The target is the bacterial damage-inducible protein DinB, or possibly one domain of it. Its site is a mostly helical surface, bordered by loops and short strands, that mixes polar and hydrophobic side chains.

Target sequence: MSATHALIKEIEQESASTIKMLERVPTDKFDWKPHEKSMTLKQLATHIAELPITIKIAATTDYLDFAEKSFSKPEINSAQDLVNLYQQSTATAISALKALKDEDLNLNWIMRSGEQVFFNAPKAVAVRTVALNHFYHHRGQLSVYLRLLNIPLPGVYGPSADEY

The starting binder, 66 residues long, lays two helices across this site: DEFLERLNEASGDYVRLLDQYEDYYNEEAAEHGSIDAERFLDEDDELDRGYLARVAQIVADWRASQ

Predicted structure:
């Protein structure tokens, strides 16, 4: 299996459980957070839903410069909006990976703000570290948020996972 | 490809640590209805830094071999 195909399969395998978790995000708790330094529930869930877009950017460009880019914030008013955004982001990421050759994963990619460089490594690292592992990290945080709000969790890496 | 294999291994190890970390705090939340949120944030940052340091070394090794 090619490296890009393996990445697509990983994204597809994770999407169903992620959708189930996003569906459970309560709108009336969007402004809730466990600590003053934490993201709100809305901020965290929206960030999770958007993260697959980073794969498209890394796959299709040589760099991302925040000094050049104006940011638009998605309008999120419901759990369905979160799910729609995630499905859209995921479809975009998969399409970009389908167009990427395996050898292009070794091409360099840069994330910066003007002269301040935050990331400078091969696209394989950008897809793995900046997008996928960052996504898993935040999805884990979301599971803790939902537990604190007494919302039942879907079985994402739950007791049936191979970690024990 | 050795580079991609090391990258995937580091990712798998990180996910395993995340699962253990999440299980701990999910259990605390279920038992007590609360967690030590400041500790949660601090330990979260520490896991992230450990993973990123390992990735940085994998990239440095790969570049030296080119």
């Amino acid at each position: 299996m090619s490296a890009t195909h393996a990445l697509i399969k990983e994204i597809e395998q994770e999407s169903a459980s992620t959708i189930k978790m996003l569906e459970r995000v309560p709108t009336d708790k969007f402004d809730w957070k466990p600590h003053e330094k934490s993201m709100t529930l809305k901020q965290l869930a929206t960030h999770i839903a958007e993260l697959p877009i980073t794969i498209k950017i890394a796959a299709t460009t040589d760099y991302l410069d925040f000094a050049e880019k104006s940011f638009s914030k998605p309008e999120i008013n419901s759990a369905q909006d979160l799910v729609n955004l995630y499905q859209q982001s995921t479809a975009t990421a998969i399409s970009a990976l389908k167009a990427l050759k395996d050898e292009d994963l070794n091409l360099n990619w840069i994330m910066r703000s003007g002269e301040q460089v935050f990331f400078n490594a091969p696209k394989a690292v950008a897809v793995r570290t900046v997008a996928l592992n960052h996504f898993y990290h935040h999805r884990g945080q979301l599971s803790v948020y939902l537990r604190l709000l007494n919302i039942p969790l879907p079985g994402v890496y739950g007791p049936s996972a191979d970690e024990y | 490809d050795e580079f991609l294999e090391r990258l995937n291994e580091a990712s798998g190890d990180y996910v395993r640590l995340l699962d253990q970390y999440e299980d701990y705090y999910n259990e605390e939340a279920a038992e007590h209805g609360s967690i030590d949120a400041e500790r949660f944030l601090d330990e979260d940052d520490e896991l992230d830094r450990g993973y990123l340091a390992r990735v940085a070394q994998i990239v440095a090794d790969w570049r030296a071999s080119q």

Every structure here, and every gain, loss or tie in binding, is a computational estimate rather than a measurement. Each variant is made from the reference, the best design so far, and compared with it. Substitutions are always in the binder, and the residues they contact are the target's.

Aspartate 48, in the second helix, has no steady target contact. Should changing it to glutamate be avoided?

Result: No, it boosts predicted binding, and the variant becomes the reference. Glu48 only grazes His134. Its longer reach may help, but so faint a contact explains little.

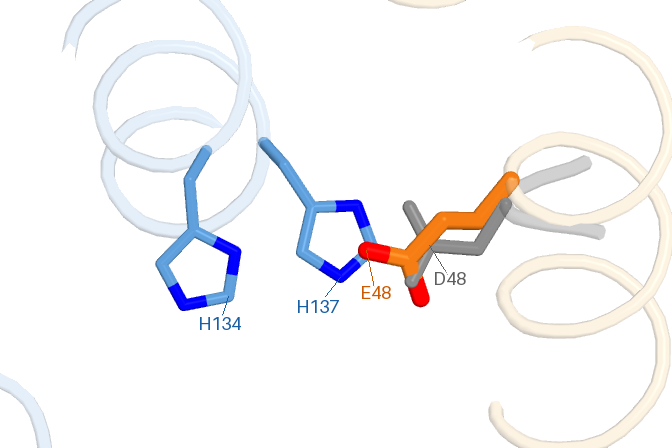
Aspartate 48 to glutamate near target His134 and His137, with the old side chain gray, the new one orange and target residues blue. Throughout, dashed lines are the polar contacts of just the one model drawn; the text follows the consensus of the predictions, so the two can differ.

In the first helix, Tyr14 rests on Asn133 and hydrogen-bonds to His137, while Asn26 hydrogen-bonds to Ser143 and lies against Val144. If the reference acquires tyrosine 14 to leucine and asparagine 26 to aspartate, which way does binding move?

Result: Sharply downward, by prediction, so neither is kept. Leu14 retains only Asn133, and Asp26 trades its former partners for a salt bridge with Arg147. An exposed charge pair may be poor compensation for those losses, though either substitution could be responsible.

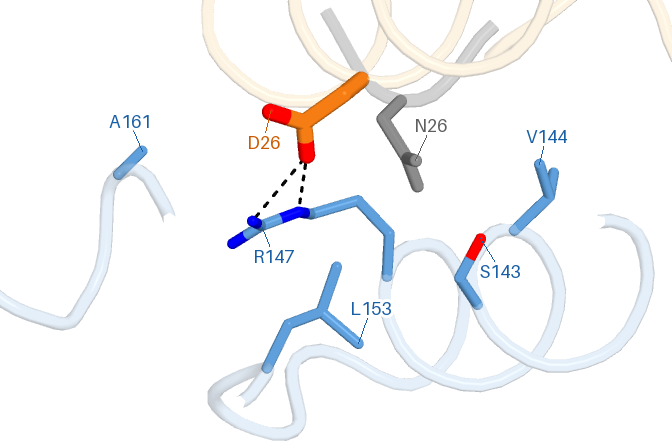
Asparagine 26 to aspartate, with target Ser143, Val144 and Arg147.

Phe40, in the second helix, sits against Gln141 and Val144. What is the verdict on phenylalanine 40 to tryptophan?

Result: Favourable: modelled binding improves, and this is the new reference. Trp40 keeps both contacts and reaches Tyr145, so its larger ring probably buries more surface. The gain comes despite binder Tyr14 losing its hydrogen bond to His137.

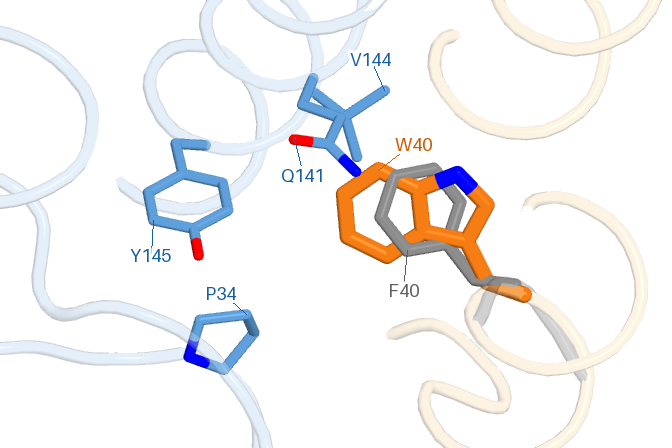
Phenylalanine 40 to tryptophan, with target Gln141, Val144 and Tyr145.

Midway along the first helix, Leu18 touches His137 and Glu22 touches Gly140. With leucine 18 to isoleucine and glutamate 22 to alanine, is binding stronger or weaker?

Result: Stronger, in the prediction, and both are carried forward. Ile18 meets Tyr136 as well as His137, and Ala22 still covers Gly140. Glycine has no side chain, so a small nonpolar partner may let the helices sit close without burying a charge. The individual contributions are unknown.

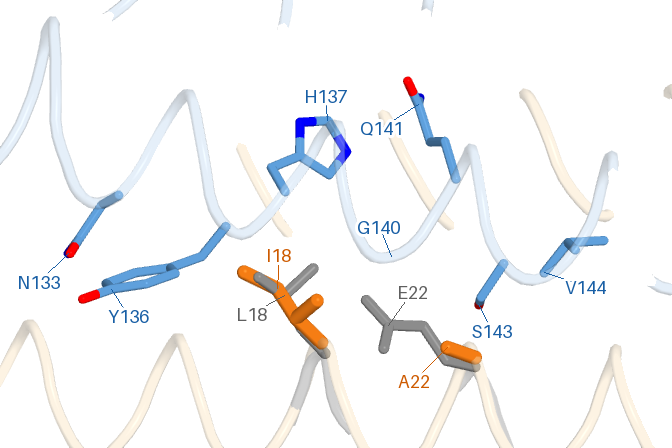
Leucine 18 to isoleucine and glutamate 22 to alanine, with target Tyr136, His137 and Gly140.

Glu38, in the second helix, just brushes the target's loop residue His35. Should glutamate 38 to tyrosine be avoided?

Result: Yes, predicted binding drops, and the reference stands. The ring gains no better hold on His35. Elsewhere, binder Ala22 loses Gly140 and binder Arg63 loses a hydrogen bond to Asn120, suggesting a small shift in the fit.

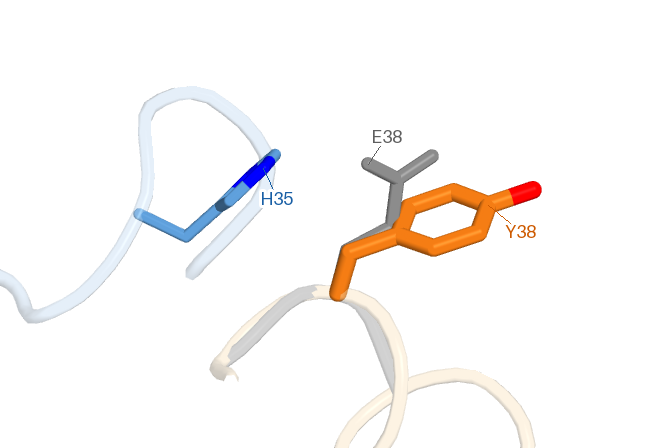
Glutamate 38 to tyrosine, with target His35.

In the first helix, Phe3 lies on Pro122 and Val125, and Tyr21 has no steady partner. In the second, Leu41 contacts target His35, and Glu48 skims His134 and His137. Where does binding go with phenylalanine 3 to tyrosine, tyrosine 21 to histidine, leucine 41 to methionine and glutamate 48 to valine?

Result: Upward, as computed, and all four enter the reference. Tyr3 keeps Pro122 and gives up Val125, while its hydroxyl allows a hydrogen bond to Asn106. Flexible Met41 extends to target Lys37. His21 makes no steady contact, and Val48 hardly touches His137. The new contacts are plausible contributors, but no substitution can be credited alone.

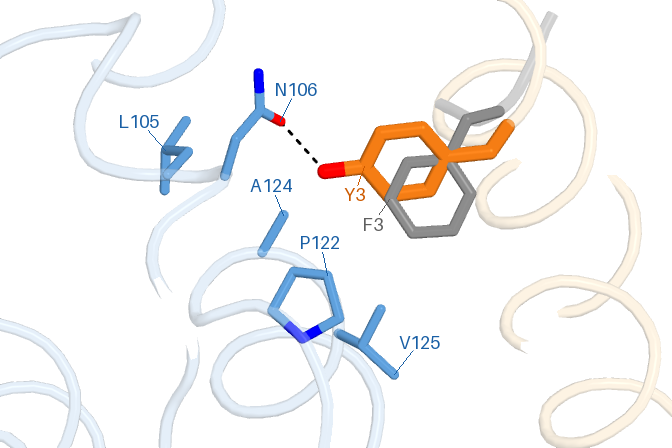
Phenylalanine 3 to tyrosine, with target Asn106, Pro122 and Val125.

Tyr14 rests on Asn133, and Ile35, in the binder's loop, on Leu148. Late in the second helix, Val59 covers Ala121 and Val125, and Arg63 hydrogen-bonds to Asn108 and Asn120. What is the verdict on tyrosine 14 to phenylalanine, isoleucine 35 to alanine, valine 59 to alanine and arginine 63 to histidine together?

Result: Unfavourable, with weaker predicted binding, so the set is dropped. Phe14 adds His137, but Ala35 loses Leu148, Ala59 has only faint contacts, and His63 holds Asn120 without reaching Asn108. Shorter side chains probably leave gaps, though the blame cannot be divided.

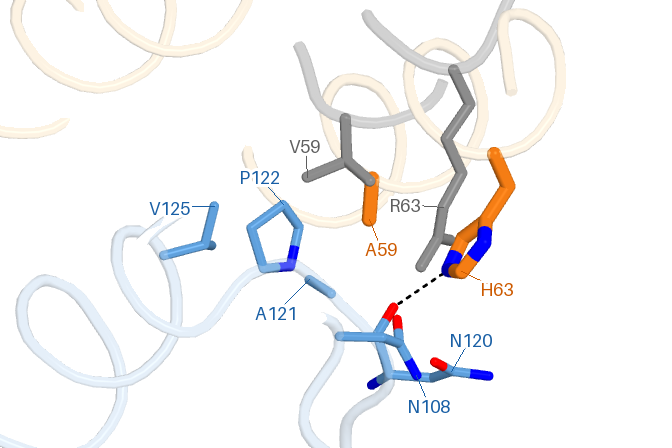
Arginine 63 to histidine and valine 59 to alanine, with target Asn108, Asn120, Ala121 and Val125.

Asn26 now hydrogen-bonds to Ser143 and the Val144 backbone, and leans on Val144 and Arg147. Does asparagine 26 to leucine make binding stronger or weaker?

Result: Neither; it is predicted to be about equal, and Asn26 stays. Leucine nestles among Ser143, Val144, Arg147 and Leu153, with a backbone hydrogen bond to Arg147. Nonpolar contact apparently offsets the lost polar bonds.

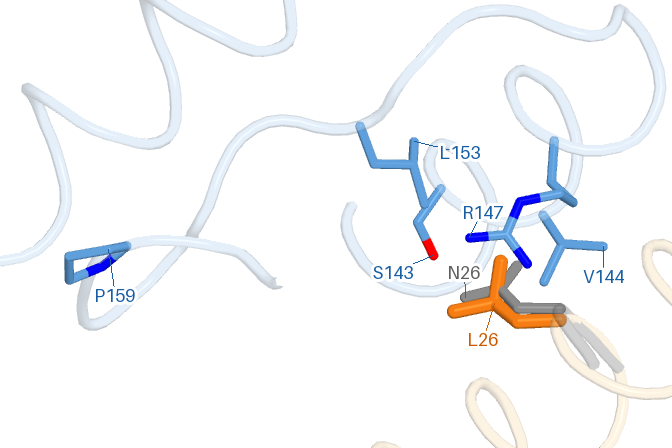
Asparagine 26 to leucine, with target Ser143, Val144, Arg147 and Leu153.

Asn8, in the first helix, grazes Arg128. Should asparagine 8 to threonine be avoided?

Result: Not necessarily; it is computed to be neutral, and the reference is unchanged. Thr8 has no steady contact, and there was probably little to lose.

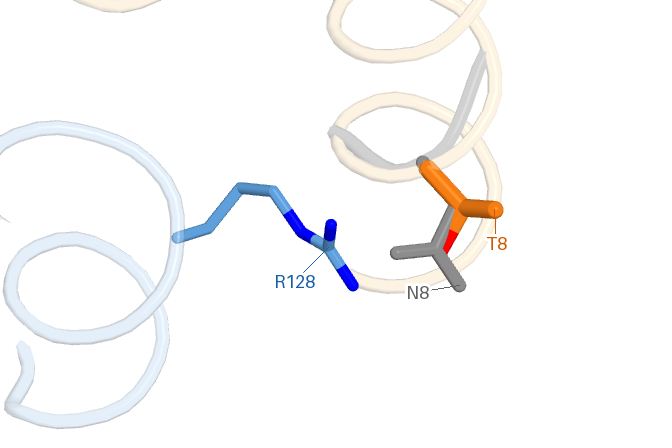
Asparagine 8 to threonine, with target Arg128.

Tyr14 still lies against Asn133. Suppose the reference acquires tyrosine 14 to tryptophan: which way does binding move?

Result: Probably nowhere; the prediction stays flat, and Tyr14 remains. Trp14 contacts Asn133 and His137 and hydrogen-bonds to the Asn133 backbone. A larger ring fits, but the contacts do not explain why it gains nothing.

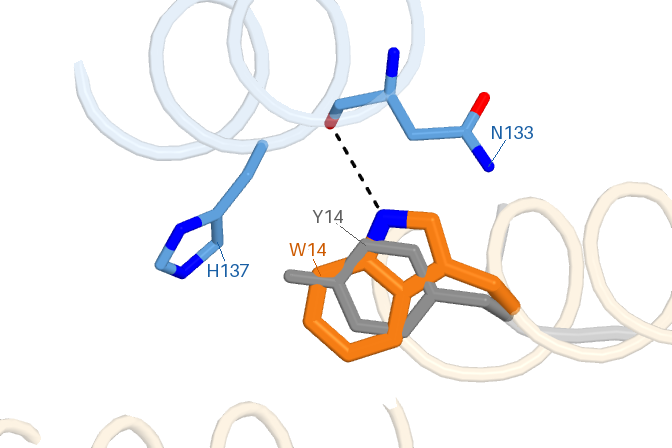
Tyrosine 14 to tryptophan, with target Asn133 and His137.

Leu52, in the second helix, lightly brushes Thr129. What is the verdict on leucine 52 to glutamine?

Result: Neutral. Modelled binding is essentially unchanged, and leucine stays. Gln52 has no steady partner. Binder Tyr51 loses its hydrogen bond to Thr129 while binder Val55 gains contact there, perhaps an even trade.

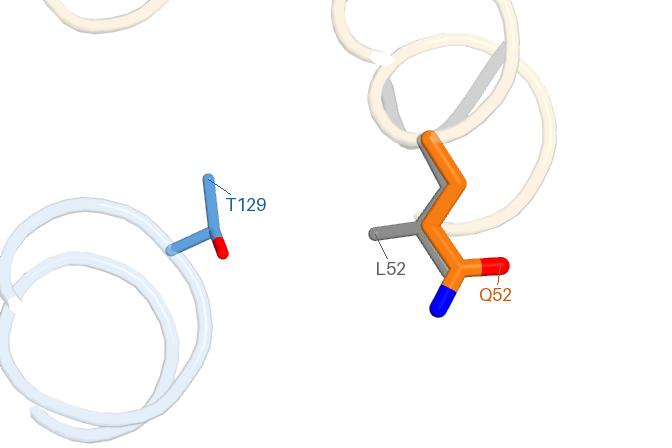
Leucine 52 to glutamine, with target Thr129.

Trp40 covers Gln141, Val144 and Tyr145, while Tyr51, further along the second helix, lies on and hydrogen-bonds to Thr129 and Asn133. With tryptophan 40 to phenylalanine and tyrosine 51 to histidine, is binding stronger or weaker?

Result: About equal, by prediction, so the reference holds. Phe40 gives up Tyr145, His51 keeps only Asn133, and binder Val55 picks up Thr129. Given tryptophan's earlier gain, either the change at 51 compensates or that advantage depends on the surrounding sequence.

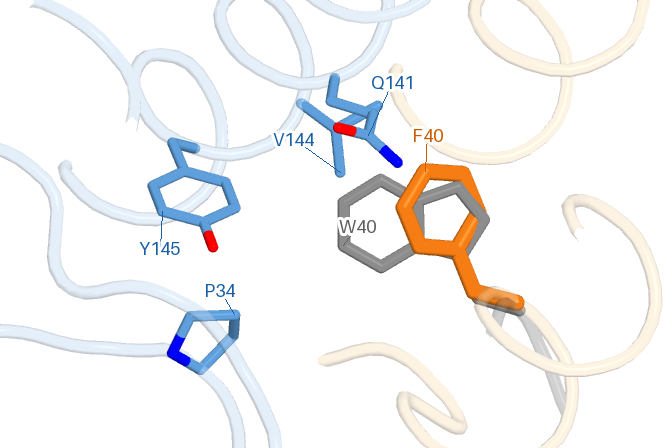
Tryptophan 40 to phenylalanine, with target Gln141, Val144 and Tyr145.

Leu52 has only its faint contact with Thr129. Should leucine 52 to glycine be avoided?

Result: Not necessarily; predicted binding holds level, and the reference is retained. Gly52 has no steady contact, and binder Val55 again meets Thr129 as the Tyr51 bond to it disappears. This side chain seems dispensable for binding, although glycine generally destabilizes helices.

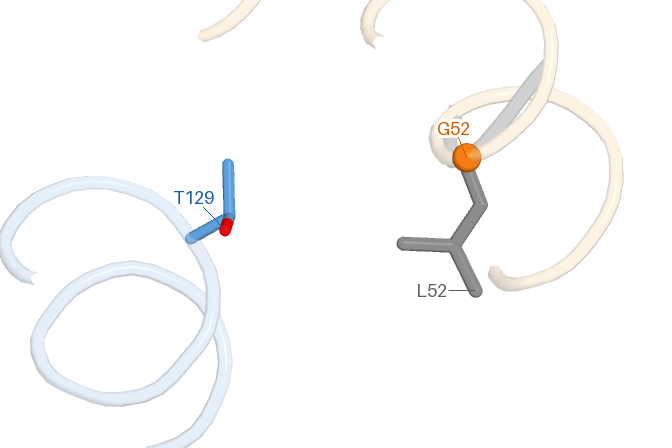
Leucine 52 to glycine, with target Thr129.

Asp44, in the second helix, rests on His137 and hydrogen-bonds to it and to Gln141. If aspartate 44 becomes glutamate, where does binding go?

Result: Most likely nowhere, according to the model, and Asp44 stays. Glu44 lies against both residues but hydrogen-bonds only to Gln141. This polar patch appears to accept either length of acid.

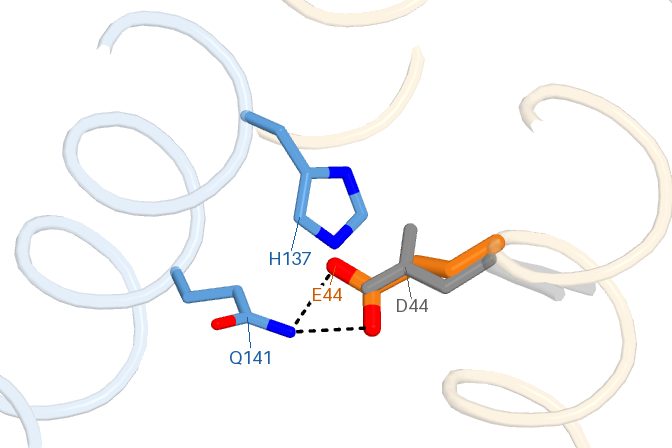
Aspartate 44 to glutamate, with target His137 and Gln141.

In the first helix, Ser11 hydrogen-bonds to Arg128 and Asn133, and Ala22 sits on Gly140. What is the verdict on serine 11 to glutamate with alanine 22 to threonine?

Result: Unfavourable: computed binding weakens, and neither is adopted. Glu11 touches Arg128, Asn133 and Tyr136, but loses serine's hydrogen bonds and forms no salt bridge. Thr22 remains on Gly140. Binder Ile18 loses Tyr136 and His137, and binder Tyr25 loses Val144, so added bulk at either position may lift the helix.

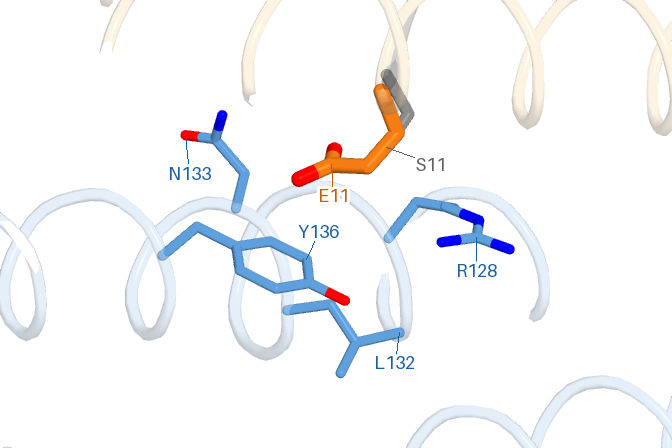
Serine 11 to glutamate, with target Arg128, Asn133 and Tyr136.

Arg16 and Asp23, in the first helix, have no steady target contacts. With arginine 16 to lysine and aspartate 23 to tyrosine, is binding stronger or weaker?

Result: Neither; the prediction is much the same, and the reference stands. Neither new side chain engages the target, which probably explains the tolerance.

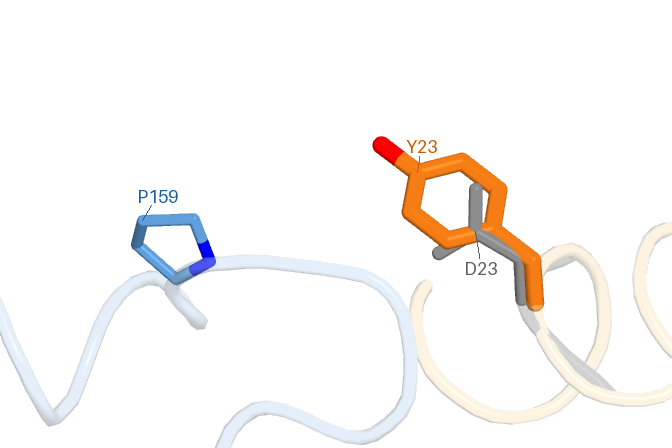
Aspartate 23 to tyrosine, with target Pro159.

The best design overall is the sixth variant, carrying Tyr3, Ile18, His21, Ala22, Trp40, Met41 and Val48. It is predicted to bind far better than the start, with a confidently modelled interface.

Final sequence: DEYLERLNEASGDYVRLIDQHADYYNEEAAEHGSIDAERWMDEDDELVRGYLARVAQIVADWRASQ

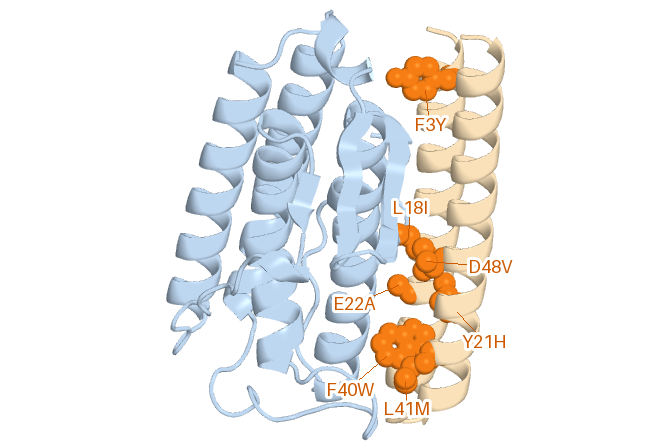
The final complex, with the target pale blue, the binder pale orange and side chains that differ from the start as orange spheres.

The predictions favor a binder whose first helix fits closely along the target. That means Tyr3 by Asn106 and Pro122, a small polar residue at 11 by Arg128 and Asn133, tyrosine or tryptophan at 14, Ile18 over Tyr136 and His137, and Ala22 over Gly140. Position 26 takes asparagine or leucine, and the binder's Ile35 covers Leu148.

On the second helix, they favor a large aromatic at 40 over Gln141 and Val144, Met41 against the target's His35 loop, and an acid at 44. Tyr51 meets Thr129 and Asn133, while Val59, Trp62 and Arg63 hold the region around Asn106, Asn108 and Asn120 to Val125. Binder positions 8, 16, 23 and 52 tolerate the changes tried.

They disfavor tyrosine at 38, Leu14 paired with Asp26, Glu11 paired with Thr22, and the set that shortens 35, 59 and 63. Advice drawn from combined substitutions, favourable or not, applies most safely to the whole combination.